Mutating a minibinder against a PilZ domain protein

The target, a PilZ domain-containing protein from Myxococcia: MPGFDYEKRRTLRVPVAFKVRVETKFGVMHGMGRDLSEGGMGVYLKKLPPVGSPVELSFEIPGSGRKVNITGEVMYQKRGKAGTDDDWIGVRFLRMDAESQLAIRDFVKKRGSGASPAPDRTPPPLPPRQGG

The starting binder, 75 residues long: QEEEEEEFDEILDKFQKIFDKIYDNPSDRTMKEASKEFAKIYKEVLKKFGPKKAKLLAKEFKRAMDFVKERMRQQ

Here is the predicted structure of the unmutated complex.
Amino acid sequence: MPGFDYEKRRTLRVPVAFKVRVETKFGVMHGMGRDLSEGGMGVYLKKLPPVGSPVELSFEIPGSGRKVNITGEVMYQKRGKAGTDDDWIGVRFLRMDAESQLAIRDFVKKRGSGASPAPDRTPPPLPPRQGG
Amino acid sequence: QEEEEEEFDEILDKFQKIFDKIYDNPSDRTMKEASKEFAKIYKEVLKKFGPKKAKLLAKEFKRAMDFVKERMRQQ
Repeated sequence: MPGFDYEKRRTLRVPVAFKVRVETKFGVMHGMGRDLSEGGMGVYLKKLPPVGSPVELSFEIPGSGRKVNITGEVMYQKRGKAGTDDDWIGVRFLRMDAESQLAIRDFVKKRGSGASPAPDRTPPPLPPRQGG
Repeated sequence: QEEEEEEFDEILDKFQKIFDKIYDNPSDRTMKEASKEFAKIYKEVLKKFGPKKAKLLAKEFKRAMDFVKERMRQQ
């Protein structure tokens, strides 16, 4: 297990609240986005996929309405107190098409305009799919 | 069960629109309007989906409000 500490990352993450479709090898779940950055997002879910799980994320970017589909990997789980719905996963984006990458970048920059983001040490997402 | 998920999805759409309003036009006025709109959503969620969901949305609304306040402070 990598010792990556997501709590020490200083990147521009924008709070969001849109619905997110999360597909795993065990089926499809629907959750609520928690935050979004160029390289990843947090998603509240009723059942948390294990760390290391590949996931397919689908959502609409607010404003533009652009639908995006992203291949990602679960990097961590956060469980809330017993009796709450505060369970969520952190997902690193691995693959998306170039149009989706640009749309997310523009959204995050637009909503983060005027914020003071810390330097981003997150590894960049993998390049967009080839031929696509 | 499916019908209940659709009702919550509609609430999330309203909730995200509140986020959109305060992000697109950050000001004391829009934040006050957003708070009034959120209070209505909070009451509806509490009645229809219980305190767990309502508290989750309240936590996330506060995070969004704090985020916008920081943006306004730096301008």

The binder lays its first and third helices against a site made of loops and strands. Helix 1 follows the target's Val14 to Lys19 and reaches its Pro62 and Arg111. Helix 3 crosses the target's Met32, Arg34 and Tyr44, with one end near the loop from Gly83 to Asp86 and the other near Arg111.

All structures and outcomes here are computed, and none has been checked by experiment. Each round mutates the current lead, the best binder so far.

Round 1. Q: True or false: with lysine 59 to arginine and arginine 71 to glutamine, the binder is predicted to bind less well than the starting design. A: False; it is predicted to bind better. In helix 3, Arg59 keeps lysine's salt bridge to the target's Asp86 and adds packing against it. Gln71 touches less of the target than arginine did, but still hydrogen bonds to the backbone of its Arg111 and removes a positive charge from that neighbourhood. Either mutation could be responsible, and both carry forward.

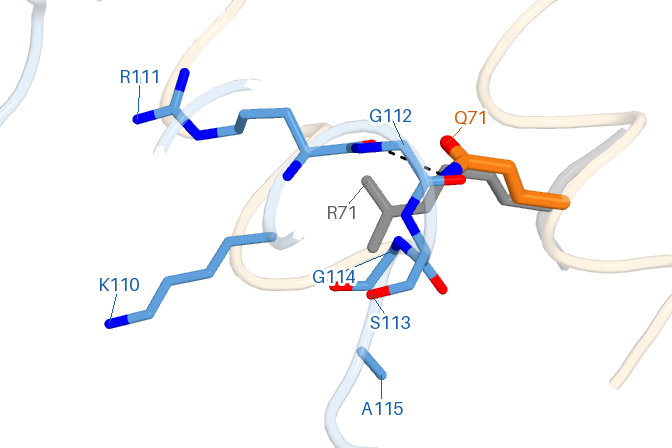
Arginine 71 to glutamine near the target's Lys110 to Ala115, with the old side chain gray, the new one orange and target residues blue. Each close-up shows one of several predicted models, with close polar atoms joined by dashes; some don't hold up in repeat predictions, and the text doesn't count them.

Round 2. Q: Is the binder predicted to bind better with arginine 63 to methionine? A: No, worse. Despite their like charges, Arg63 in helix 3 packs against the target's Arg34 and hydrogen bonds to its backbone. Methionine touches the target's Pro15 and Arg34 but cannot make that bond, which may cost more here than relieving the repulsion gains.

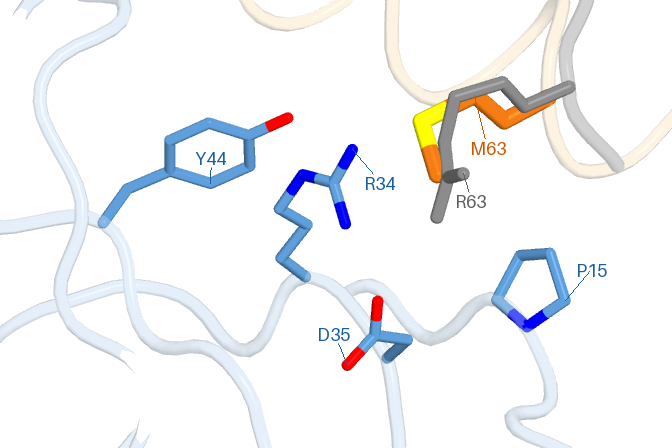
Arginine 63 to methionine near the target's Pro15, Arg34, Asp35 and Tyr44.

Round 3. Q: What is the predicted verdict on lysine 52 to arginine: tighter, looser or the same? A: About the same. Lys52, early in helix 3, rests on the target's Gly83, Thr84 and Asp85. Arginine gains a hydrogen bond to the Gly83 backbone but leaves Asp85, apparently an even trade. The lead keeps lysine.

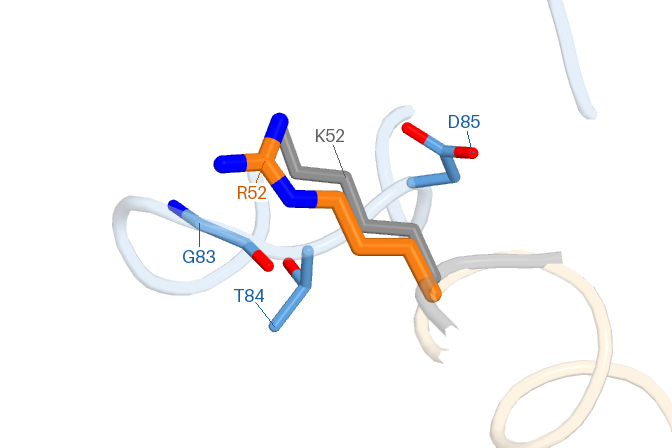
Lysine 52 to arginine beside the target's Gly83, Thr84 and Asp85.

Round 4. Q: Should we expect glutamine 16 to glutamate to bind worse than the current lead? A: Yes, far worse. Gln16 in helix 1 hydrogen bonds to the target's backbone at Ala17 and Phe18. Glutamate, lacking the amide's hydrogen bond donor, keeps only the Ala17 bond. It gains a salt bridge to the target's Arg111, but the binder's Asp24 loses its own, and the binder's Tyr23 loses its hold on the target's Val14 and its hydrogen bond to Pro15.

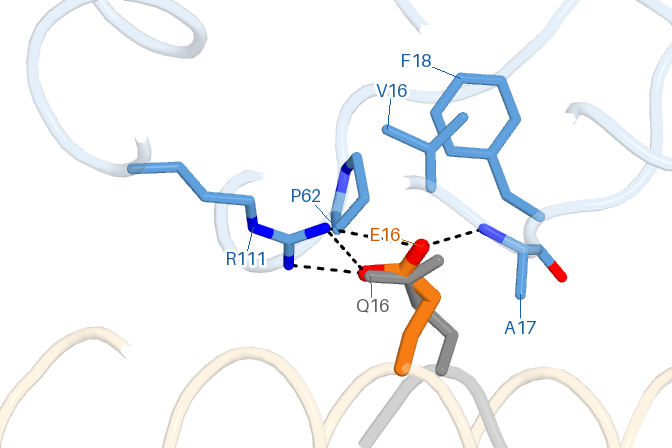
Glutamine 16 to glutamate among the target's Ala17, Phe18, Pro62 and Arg111.

Round 5. Q: True or false: aspartate 20 to threonine weakens predicted binding. A: False; it is expected to bind about as well. Asp20 in helix 1 forms a salt bridge with the target's Arg111, whereas threonine only grazes Arg111 and Pro62. The bridge seems dispensable, perhaps because the binder's Asp24 also pairs with that arginine. The lead is unchanged.

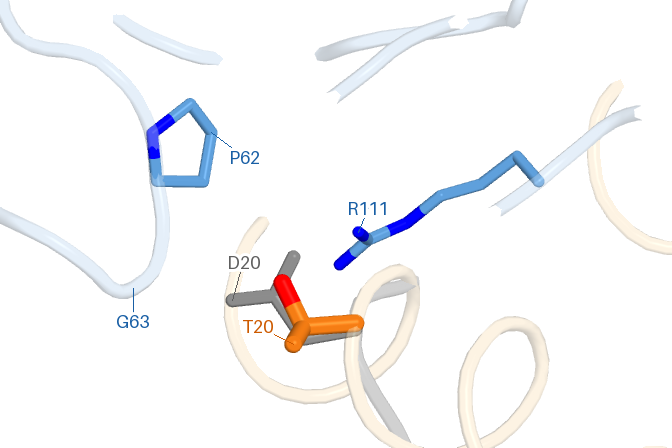
Aspartate 20 to threonine near the target's Pro62, Gly63 and Arg111.

Round 6. Q: Does predicted binding improve with leucine 12 to alanine and proline 26 to glutamate? A: No, it is far worse. The binder's Leu12, in helix 1, packs against the target's Lys19 and Met32. Alanine hardly reaches the surface, and the binder's Leu56 also loses Met32. Lost hydrophobic packing is a plausible cause, although loop position 26, which makes no lasting target contact with either residue, could matter through the fold.

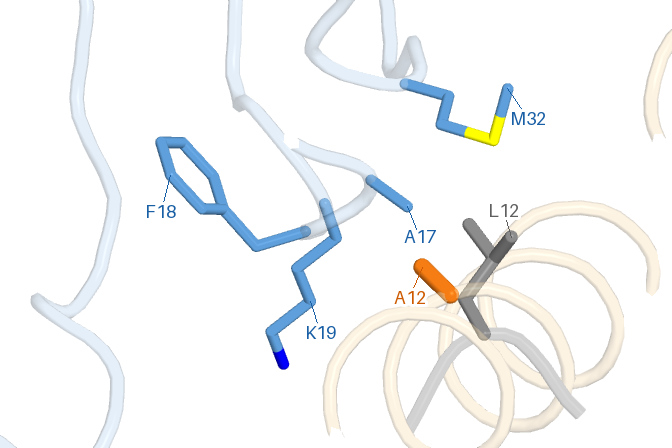
Leucine 12 to alanine beside the target's Ala17, Phe18, Lys19 and Met32.

Round 7. Q: Is phenylalanine 67 to leucine predicted to be tighter, looser or the same? A: Looser. From helix 3, the Phe67 ring spans the target's Leu12, Val14, Pro15, Arg111 and Gly112. Leucine reaches only Pro15, and the binder's Tyr23 loses its Val14 contact and Pro15 hydrogen bond. Being hydrophobic seems insufficient without the ring's breadth.

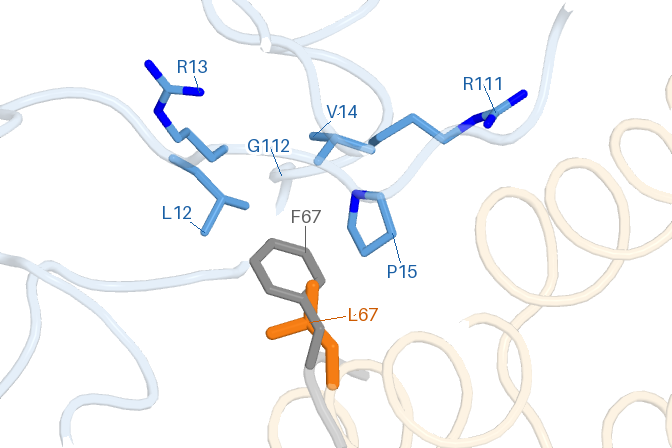
Phenylalanine 67 to leucine near the target's Leu12 to Pro15, Arg111 and Gly112.

Round 8. Q: Should a variant with leucine 12 to phenylalanine and glutamine 71 to asparagine be expected to bind worse than the lead? A: Yes, far worse, and no reliable bound arrangement emerges. A ring might crowd the space by the target's Lys19 and Met32, or the shorter asparagine might miss the backbone of its Arg111. The two effects cannot be separated.

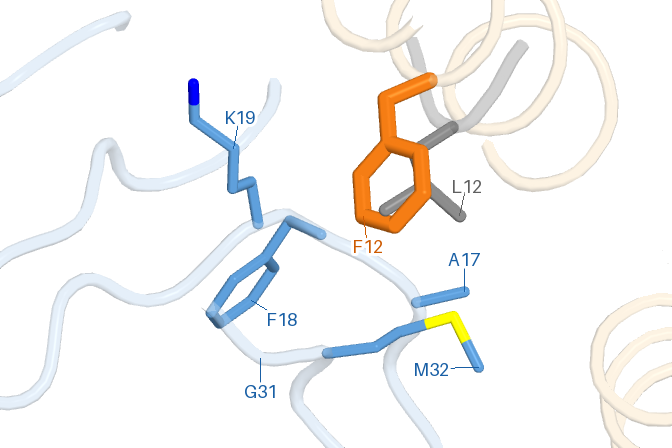
Leucine 12 to phenylalanine near the target's Ala17 to Lys19, Gly31 and Met32.

Round 9. Q: True or false: with glutamine 16 to isoleucine and lysine 53 to tyrosine, predicted binding falls below the lead's. A: True, far below, and the binder's placement becomes uncertain. Isoleucine cannot make glutamine's hydrogen bonds to the target's Ala17 and Phe18. Tyrosine cannot replace the salt bridge from Lys53, in helix 3, to the target's Asp85. Either loss may contribute.

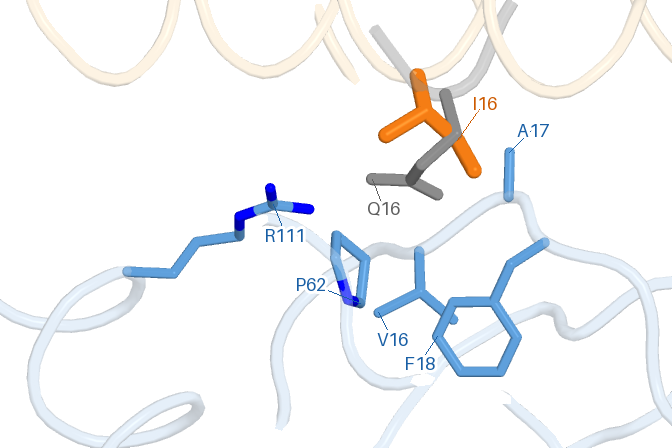
Glutamine 16 to isoleucine near the target's Val16 to Phe18, Pro62 and Arg111.

Round 10. Q: Is binding predicted to be better with aspartate 20 to arginine and arginine 59 to glutamate? A: No, far worse, with no trustworthy model of the complex. Both mutations reverse a charge in a salt bridge. In the lead's arrangement, Arg20 would face the target's Arg111 and Glu59 its Asp86, so repulsion at either or both is a likely explanation.

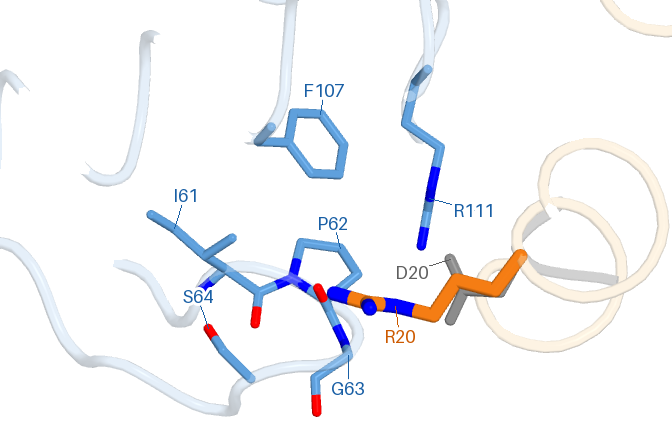
Aspartate 20 to arginine, laid onto the earlier design's pose, near the target's Pro62, Phe107 and Arg111.

Round 11. Q: What does the prediction say for glutamine 16 to leucine: tighter, looser or the same? A: Much looser, and the binder finds no convincing position. Leucine is close to glutamine in size but offers nothing polar to the target's backbone at Ala17 and Phe18. As this mutation comes alone, it suggests that packing cannot replace those hydrogen bonds.

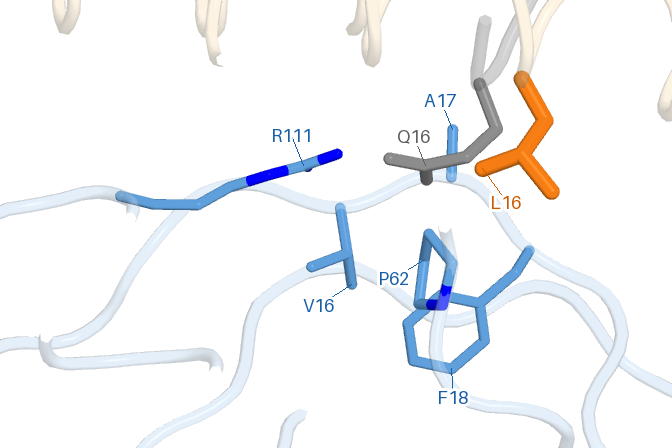
Glutamine 16 to leucine beside the target's Ala17, Phe18, Pro62 and Arg111.

Round 12. Q: Would we expect arginine 59 to tyrosine to bind worse than the lead? A: Yes, worse. Arginine's salt bridge and packing with the target's Asp86 disappear, and tyrosine merely brushes the target's Arg34 and Tyr44. The binder's Leu56 now touches Asp86, but this acidic loop appears to prefer a positive partner.

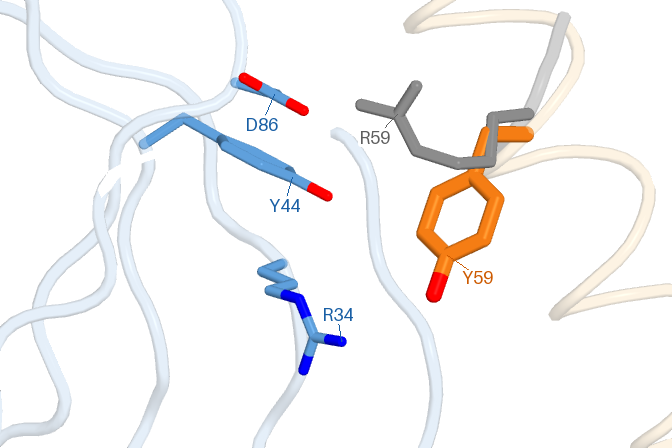
Arginine 59 to tyrosine near the target's Arg34, Tyr44 and Asp86.

Round 13. Q: True or false: with glutamine 16 to histidine, the binder is no longer predicted to bind as well as the lead. A: True; it is expected to bind far less well, and its placement is unresolved. Histidine can donate and accept hydrogen bonds, but its rigid ring probably cannot meet the target's Ala17 and Phe18 backbone as glutamine's amide does.

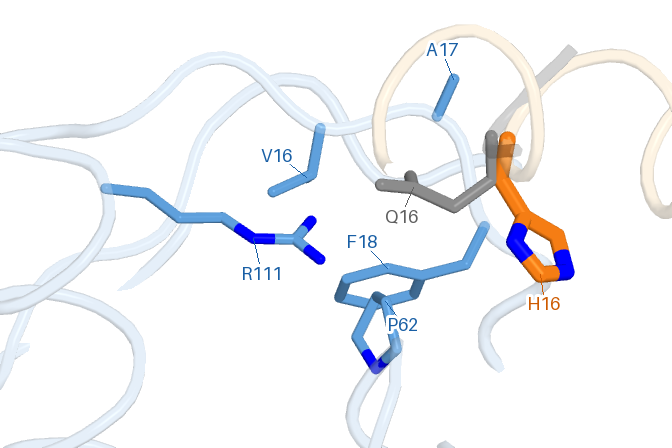
Glutamine 16 to histidine among the target's Val16 to Phe18, Pro62 and Arg111.

Round 14. Q: Do valine 45 to alanine and phenylalanine 67 to aspartate improve predicted binding? A: No, it is worse. Position 45, in helix 2, has no regular target contact before or after. Asp67 gives up the ring's broad packing and only skims the target's Pro15, while the binder's Tyr23 loses the same contacts as in round 7. That echo points to position 67, though an effect of Ala45 is not excluded.

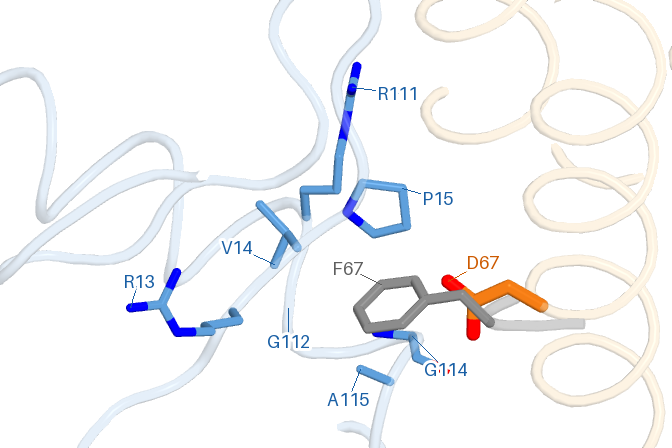
Phenylalanine 67 to aspartate near the target's Val14, Pro15, Arg111 and Gly112.

Round 15. Q: Tighter, looser or the same: what is predicted for arginine 63 to lysine? A: Much looser. Lysine keeps a positive charge close to the target's Arg34 but loses both the backbone hydrogen bond and the packing. It seems to bear the repulsion without compensation, which could explain why it fares worse than neutral methionine did.

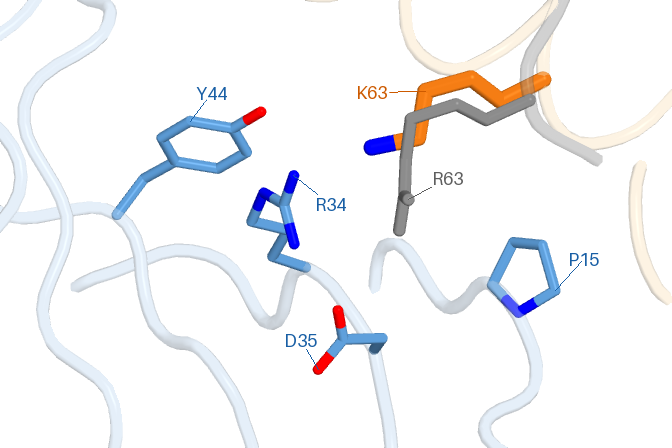
Arginine 63 to lysine beside the target's Pro15, Arg34, Asp35 and Tyr44.

Round 16. Q: Should aspartate 9 to phenylalanine be expected to bind worse than the lead? A: No, it is predicted to bind better. Asp9, early in helix 1, packs against the target's Lys19 and forms a salt bridge with it. Phenylalanine gives up the bridge but lies across Lys19, His30 and Gly31 on the target's strands. The wider packing seems to outweigh both the charge pair and a lost contact between the binder's Leu12 and Lys19. Phe9 joins the lead.

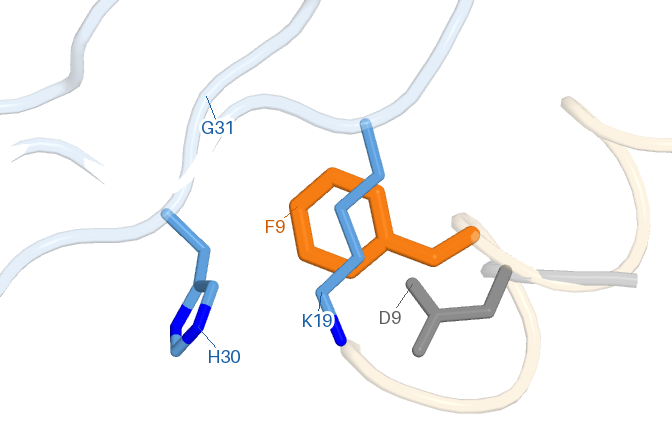
Aspartate 9 to phenylalanine beside the target's Lys19, His30 and Gly31.

Round 17. Q: True or false: now that Phe9 is present, glutamine 16 to glutamate lowers predicted binding. A: True, by a large margin. Glutamate again pairs with the target's Arg111 and loses the hydrogen bond to its Phe18, while the binder's Tyr23 and Asp24 lose the same contacts as in round 4. Extra packing at position 9 does not appear to compensate.

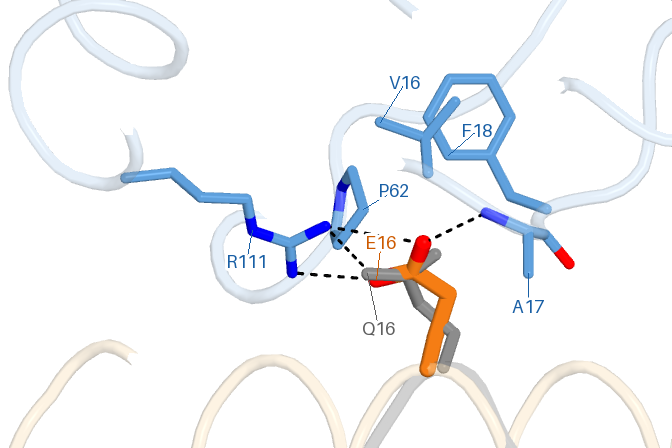
Glutamine 16 to glutamate near the target's Val16 to Phe18, Pro62 and Arg111.

Round 18. Q: Is the binder predicted to bind better with lysine 52 to arginine and arginine 63 to methionine? A: No, about the same, so the lead stays. Arg52 keeps the hydrogen bond that lysine now makes to the target's Gly83 and adds packing on Thr84 and Asp85. Met63 packs on the target's Pro15 and Arg34, but loses the Arg34 backbone bond and a salt bridge this lead makes to Asp35. Arg52 may offset the cost seen in round 2, though the lead has also changed since then.

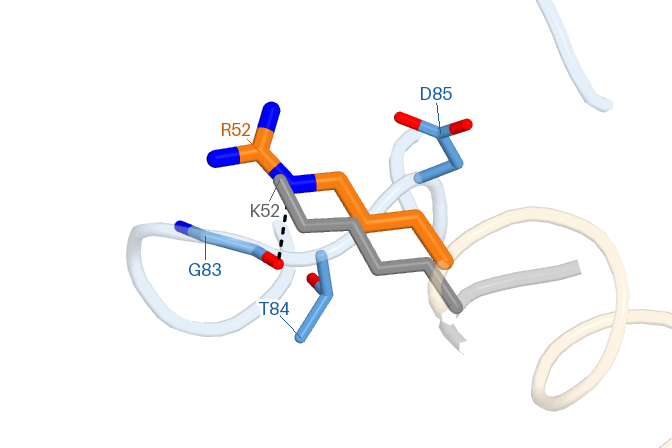
Lysine 52 to arginine near the target's Gly83, Thr84 and Asp85.

Round 19. Q: What is the predicted verdict on glutamine 16 to glutamate with lysine 52 to arginine: tighter, looser or the same? A: Looser. Glu16 again lacks the bond to the target's Phe18, and the binder's Tyr23 and Asp24 lose contacts as before. The drop is smaller than in round 17, possibly because Arg52 adds a salt bridge to the target's Asp85.

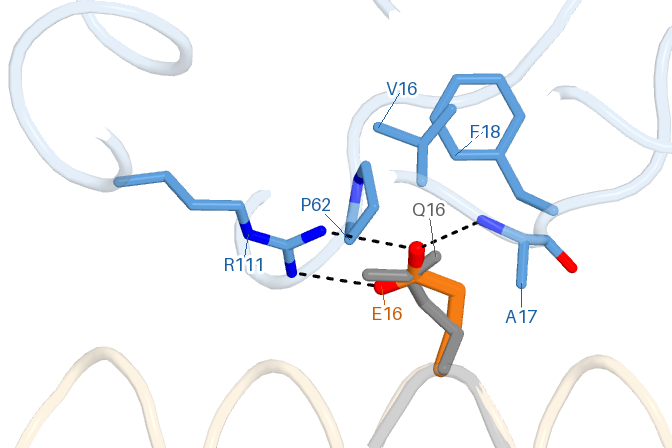
Glutamine 16 to glutamate beside the target's Ala17, Phe18, Pro62 and Arg111.

The best design overall comes from round 16 and carries aspartate 9 to phenylalanine, lysine 59 to arginine and arginine 71 to glutamine. It is predicted to bind far better than the starting binder, through a confidently modelled interface.

Its sequence: QEEEEEEFFEILDKFQKIFDKIYDNPSDRTMKEASKEFAKIYKEVLKKFGPKKAKLLAREFKRAMDFVKEQMRQQ

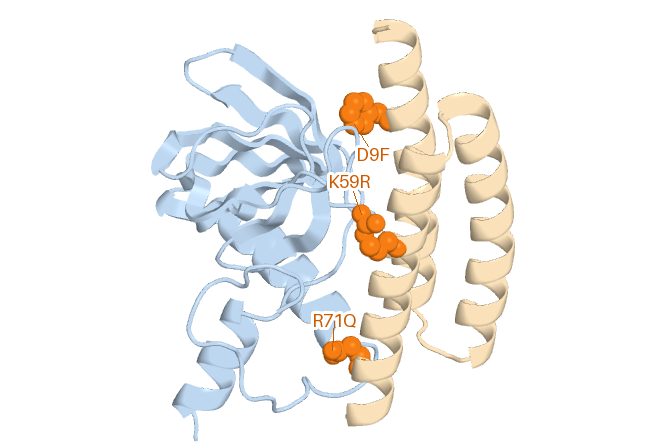
The whole final complex, with the target pale blue, the binder pale orange and side chains that differ from the start as orange spheres.

What does this target want from a binder? Most clearly, the predictions favor glutamine at binder position 16, bonded to the target's backbone at Ala17 and Phe18; every replacement tried fares worse. They favor aromatic rings at position 9, over the target's Lys19, His30 and Gly31, and at 67, over its Val14 and Pro15, next to the binder's Tyr23. Leucine at 12 appears to suit the target's Met32, though it is only ever changed alongside another residue.

On helix 3, the predictions favor positive side chains toward the target's acidic loop: arginine at 59, lysine or arginine at 52 and, less certainly, lysine at 53. Arginine is the safest choice at 63, where it reaches the target's Arg34 backbone and Asp35. Glutamine serves at 71, and position 20 tolerates neutral threonine. The predictions argue against lysine at 63, smaller side chains at 67, like charges facing the target's Asp86 or Arg111, and gaining a salt bridge at the expense of Gln16's paired backbone hydrogen bonds.